# Designing a minibinder against a Rhizobium antitoxin

The target is an antitoxin from Rhizobium, or possibly one domain of it. Its binding site consists of beta strands and nearby loops.

Target sequence: MLPKFVTAFLKSSGNQGVVVMEHDGTHRVIVVDQEALREMSNPPRADETRLQQSIGAICEIATTKILRGGRSPHSRIAVSASDVAAWKLDQSKLH

Starting binder, a helical protein of 83 residues: SGMTLEEMREELEEIKREHREAKERGPAAVAEVIREAEEFLAIVEEILGDPESRRQARKANGPNAIAALYKILAALEEIEEDQ

Folding the sequences together gives this model.
């Protein structure tokens, strides 16, 4: 089943973004560090606006990690700057 | 639990205040607040983990209920980690 967006927000500390999506009937919690948010924007910023603008990409990256990663449906899915960089490279190769 | 979303937000704010005060009193006081936060976190996780409980929360509190519960969960997790 394709993922469905549930919600997104910055943690109150501001140190991470949180994105929740429904995948295969289960809610999956994605944690996005500040460097990942900066990597997804130009100029680089890690605020609420950039998180909201990046939801689609974040869900795509997380879905890819679910499909390639382990079998832990209860764990948080981390999206790092490395994950974003790799995703950007893959997107450029589709041209 | 029979708590409304407003009551859950109020409980979160109470735990946050207790946590700030406990840090001034010392490790035993902090540990006590962390235990309270863990108990409340388990309640919120139970609601969010069950599709029927999520449906009931939306019915009772509107379409933003799930988002609000995830925000409460994240805040409790931050308290639990800040010993």
């Amino acid at each position: 089943m394709l993922p469905k967006f549930v919600t997104a927000f910055l943690k109150s500390s501001g140190n991470q973004g949180v994105v929740v999506m429904e995948h295969d009937g289960t809610h999956r919690v994605i944690v996005v560090d500040q460097e990942a948010l900066r990597e997804m924007s130009n100029p680089p910023r890690a605020d609420e606006t950039r998180l909201q603008q990046s939801i689609g990409a974040i869900c795509e990256i997380a879905t890819t990690k679910i499909l390639r990663g382990g079998r832990s449906p209860h764990s948080r899915i981390a999206v790092s700057a490395s994950d974003v960089a790799a995703w950007k490279l893959d997107q450029s190769k589709l041209h | 639990s029979g708590m409304t979303l407003e009551e859950m937000r109020e409980e979160l704010e109470e735990i946050k205040r207790e946590h700030r005060e406990a840090k001034e009193r010392g490790p035993a006081a902090v540990a006590e607040v962390i235990r309270e936060a863990e108990e409340f976190l388990a309640i919120v996780e139970e609601i969010l983990g069950d599709p029927e409980s999520r449906r009931q929360a939306r019915k009772a509190n509107g379409p933003n209920a799930i988002a609000a519960l995830y925000k409460i969960l994240a805040a409790l997790e931050e308290i639990e980690e800040d010993q």

The target's strands contribute V6, T7, F9, L10, V18, V20, H27 and V29, and its loops add K11, S13, N15 and R76. The binder meets them mainly with its fourth helix.

Nothing here is measured: every structure and outcome is a computed prediction. Each candidate makes one or two swaps in the template, the best design so far.

1. Are A67H and K71D together good or bad for binding? Very bad, the prediction says. In the template's fourth helix, A67 rests on target T7 and K71 on target F9, but the candidate finds no reliable placement. Histidine may crowd the strand, or aspartate may lack the long carbon chain that lets lysine lie against a ring.

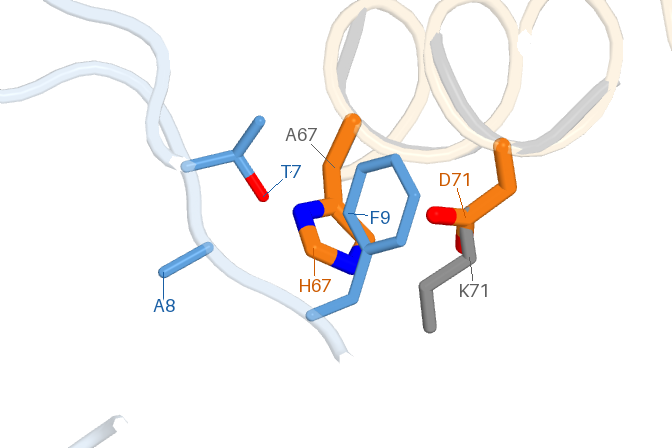
A67H and K71D overlaid on the template's pose near target T7, A8 and F9, with old side chains gray, new ones orange and target residues blue. These views use one predicted model apiece and draw its polar contacts as dashes; the text follows the consensus of the predictions, so the two can differ.

2. Where does E77G belong: stronger binder, weaker binder or no change? A much weaker binder, as modelled. Binder E77 forms a salt bridge with target R76, and with glycine there the binding arrangement becomes uncertain. Glycine removes the charge and tends to destabilize helices, so both effects could contribute.

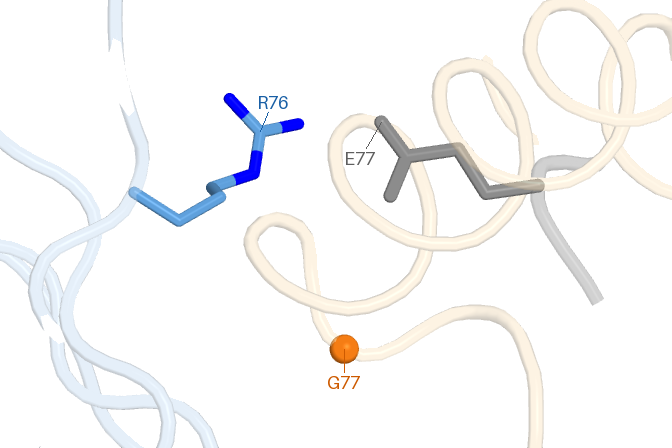
E77G overlaid on the template's pose beside target R76.

3. Does the candidate with A67S and K71R hold the target more tightly? Seemingly yes, by prediction. Serine keeps alanine's contact with target T7 and adds a hydrogen bond to it, while arginine lies against target F9 as lysine does. The new bond is a plausible reason, though neither swap is tested alone. Both enter the template.

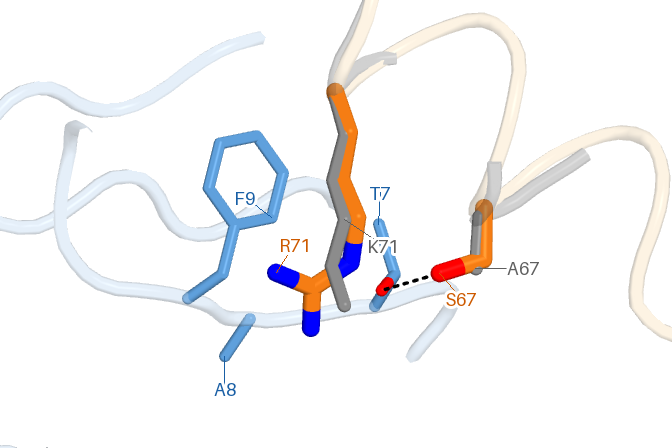
A67S and K71R beside target T7, A8 and F9.

4. Is R9Q an improvement over the template? No, predicted binding is on par. Binder position 9 sits in the first helix, where neither arginine nor glutamine makes lasting contact with the target. The template keeps R9.

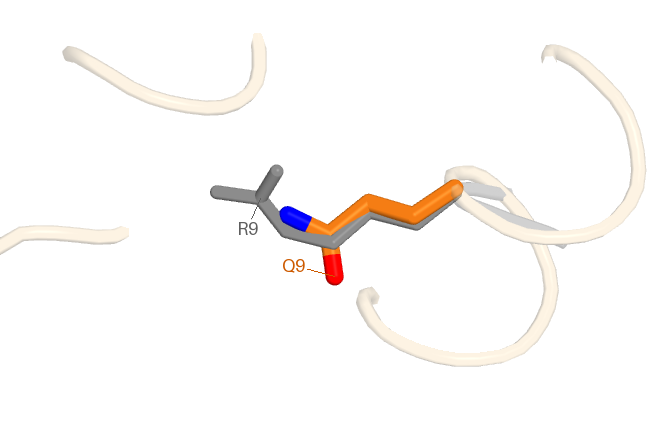
R9Q, with no target residue close enough to draw.

5. Do E77D and E78D make the binder stick better? Yes, they improve predicted binding. Both shorten an acidic side chain, and D77 keeps the salt bridge to target R76. E78 leans on target K11 and hydrogen bonds to S12 and S13; D78 gives up S12, retains the other partners and gains a salt bridge to K11. Binder A74 now touches that lysine too. Shorter acids may fit these loops more snugly, and both swaps carry forward.

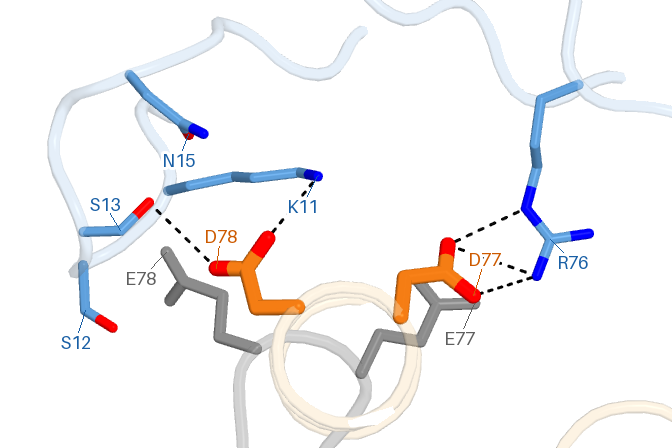
E77D and E78D among target K11, S12, S13, N15 and R76.

6. Good or bad for binding: S67N with D77Q? Bad, by a large computed margin. Asparagine preserves the hydrogen bond to target T7, but neutral Q77 only grazes target R76. Binder E45, in the second helix, also loses the salt bridge it makes to R76 in the template, and binder A74 leaves target K11. Binder E81 picks up a bridge to R76, apparently too little to compensate.

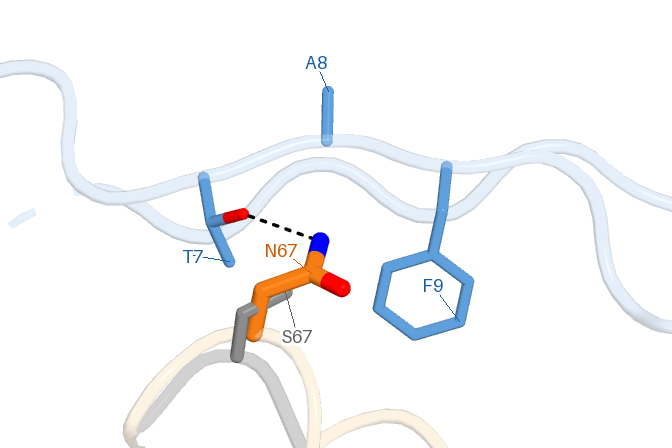
S67N beside target T7, A8 and F9.

7. Do R54A and R71P give a stronger binder, a weaker one or no change? A far weaker one is predicted. R54, in the third helix, normally lies against target H27, and R71 against target F9. The candidate has no convincing bound position. Proline probably disrupts the fourth helix, while alanine may be too short to reach the histidine.

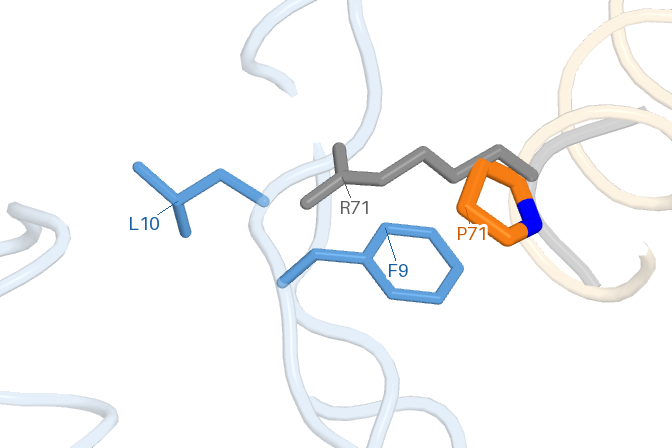
R71P beside target F9 and L10.

8. Do R54Y and R71Y tighten the binder's hold? Seemingly not; its modelled grip loosens sharply. The tyrosines keep the arginines' contacts with target H27 and F9, and Y71 also reaches target S12, so local contacts do not explain the drop. Farther away, target R76 trades binder E45 for E81, which may signal a less favorable seating.

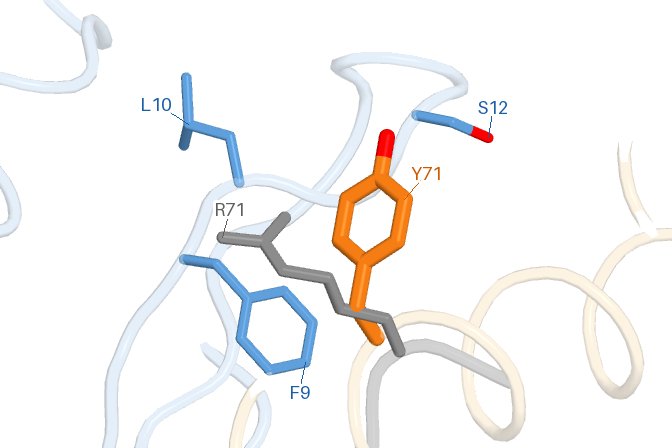
R71Y beside target F9, L10 and S12.

9. Does L73F improve on the template? No, it is a long step backward in predicted binding. L73, in the fourth helix, only brushes target R76, and phenylalanine makes no consistent target contact. The bridge from binder E45 to R76 disappears, suggesting that the bulkier ring disturbs the arrangement around that arginine.

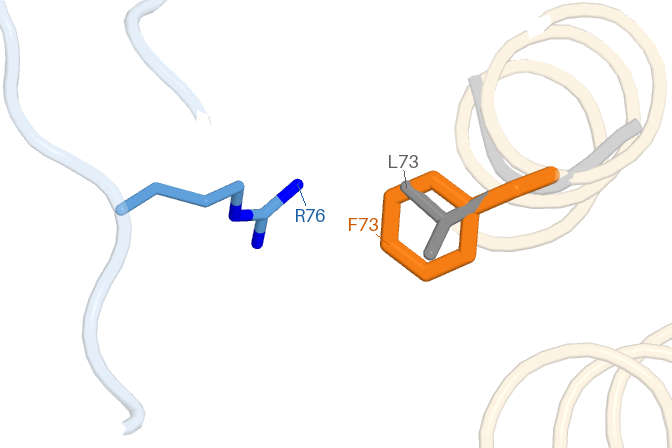
L73F near target R76.

10. Does E14R help the binder stick? Yes, computed binding improves. This charge reversal lies in the first helix, and neither residue steadily touches the target, so the contacts offer no explanation. An effect on the binder's own fold or charge distribution is possible. R14 joins the template.

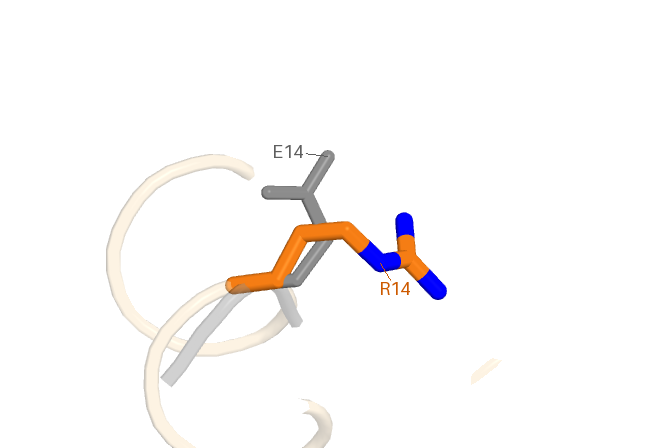
E14R, with no target residue close enough to draw.

11. Is L48S good or bad for binding? Very bad, as predicted. L48, in the second helix, hardly reaches target H27, yet with serine the binder has no dependable docking position. Leucine often holds helices together, so a small polar replacement may weaken the structure behind the interface.

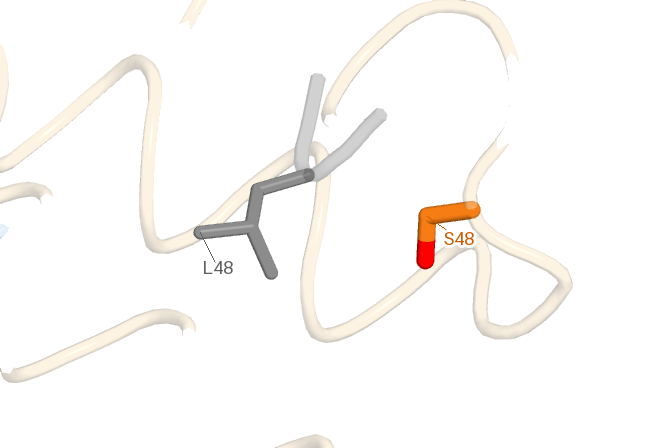
L48S overlaid on the template's pose, with no target residue close enough to draw.

12. Which bin fits D77N: stronger, weaker or unchanged? Much weaker, in the prediction. Asparagine still touches target R76 but cannot form aspartate's salt bridge, and R76 again switches from binder E45 to E81. Because the two side chains are almost the same size, this is the clearest sign that position 77 needs a negative charge.

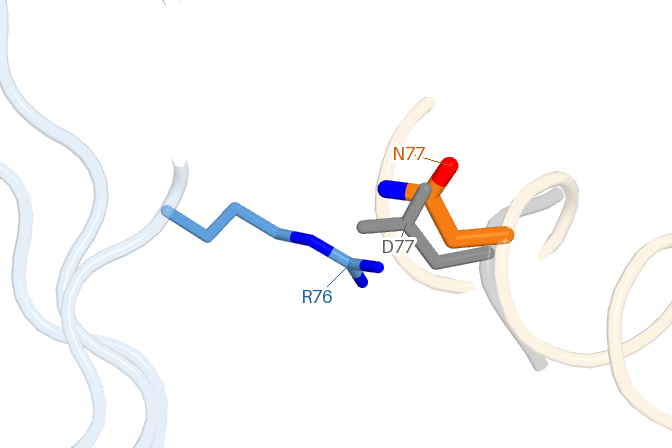
D77N beside target R76.

13. Does the binder hold on more tightly with L48E and Y70R? Seemingly not; its predicted grip is far looser. Y70, in the fourth helix, nestles among target T7, F9, V20, H27 and V29 and hydrogen bonds to H27, which binder L48 just skims. No trustworthy complex emerges after the swaps. Arginine probably suits this largely hydrophobic patch poorly, but glutamate at 48 could be damaging by itself.

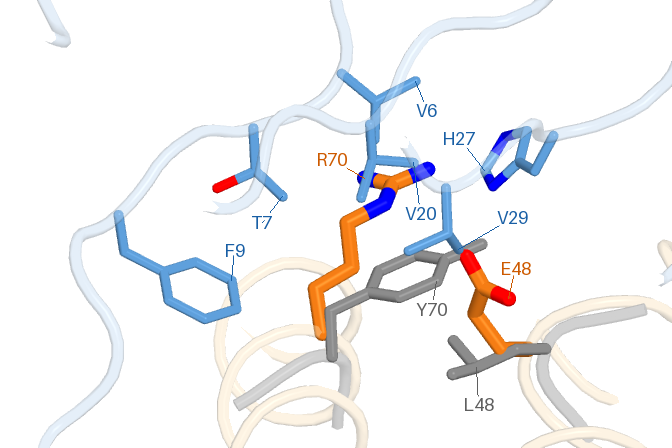
L48E and Y70R overlaid on the template's pose near target V6, T7, F9, V20, H27 and V29.

14. Is D78R an improvement? No, it is a major setback for modelled binding. D78 pairs with target K11 and hydrogen bonds to target S13, whereas the arginine candidate cannot be placed with confidence. A long, positive side chain beside that lysine likely brings both repulsion and crowding.

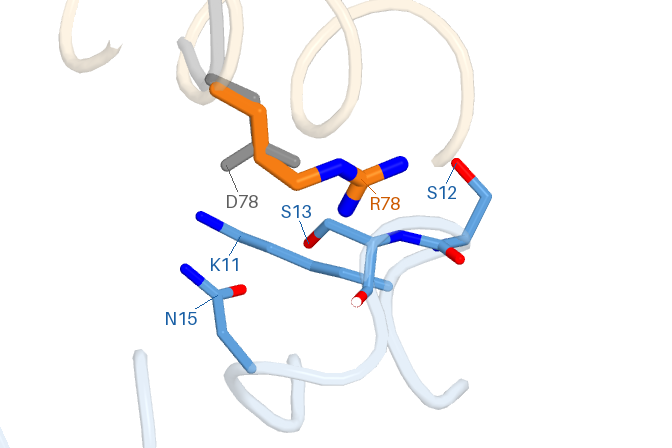
D78R overlaid on the template's pose near target K11, S12, S13 and N15.

15. Would E45D and R71F make the binder stick better? No, they make predicted binding much worse. Phenylalanine keeps the contact with target F9 and adds S12, but D45 loses the salt bridge to target R76, presumably because it is too short. Either swap could be responsible, especially as the earlier candidate with a ring at 71 also fares poorly.

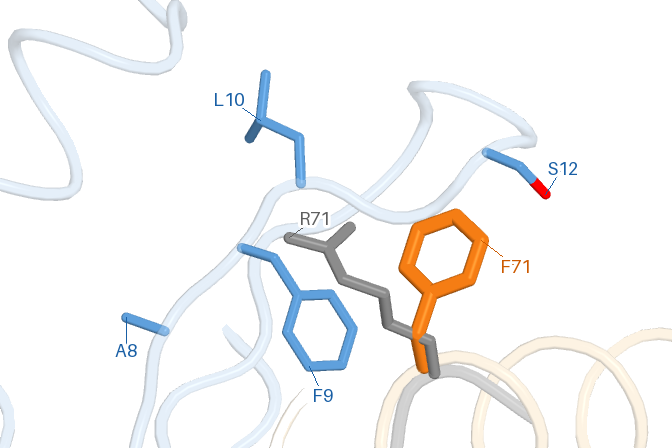
R71F beside target A8, F9, L10 and S12.

16. Good or bad for binding: Y70F with D78N? Very bad, by prediction, and the bound arrangement is uncertain. Phenylalanine lacks the hydroxyl that lets Y70 hydrogen bond to target H27, and asparagine lacks the charge that pairs D78 with target K11. Both keep roughly the same shape, which points to polar chemistry without showing which loss matters more.

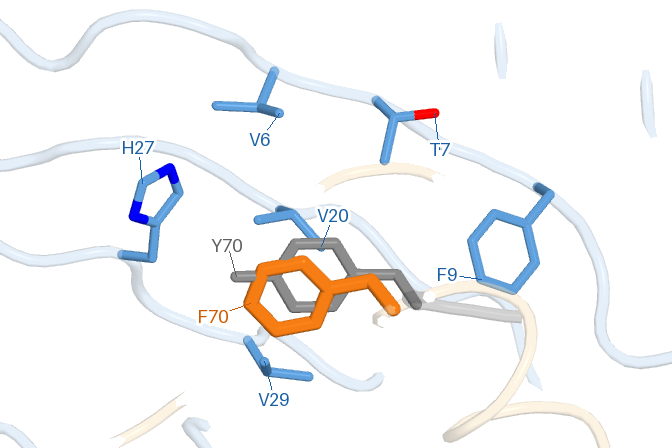
Y70F among target V6, T7, F9, V20, H27 and V29.

The best design overall is candidate 10, which carries E14R, A67S, K71R, E77D and E78D. It is predicted to bind far better than the starting design, with a confidently modelled interface.

Final sequence: SGMTLEEMREELERIKREHREAKERGPAAVAEVIREAEEFLAIVEEILGDPESRRQARKANGPNAISALYRILAALDDIEEDQ

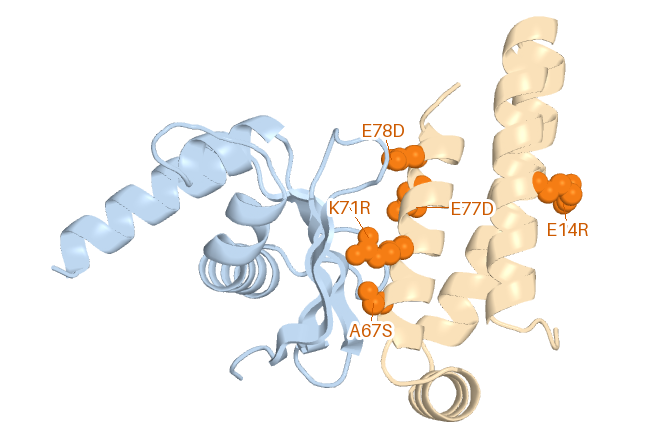
The final complex, with the target pale blue, the binder pale orange and side chains that differ from the start as orange spheres.

Along the target's strands, the predictions favor a tyrosine at binder position 70, covering the hydrophobic patch and bonding to target H27. Around it they favor a small hydrogen bonding serine at 67 for target T7, and long arginines at 54 and 71 against target H27 and F9. These preferences all come from paired swaps, so each is tentative. Binder A74, never varied, fits against target F9 and K11.

At the loops, the predictions favor acids facing positive charges: binder E45 and D77 for target R76, and binder D78 for target K11, with a hydrogen bond to neighboring S13. Outside the main contacts, they favor leucines at binder positions 48 and 73 and, for unclear reasons, arginine at 14. They argue against neutralizing or reversing the interface acids, putting glycine or proline on the binding helix, and adding aromatic bulk at 71 or 73.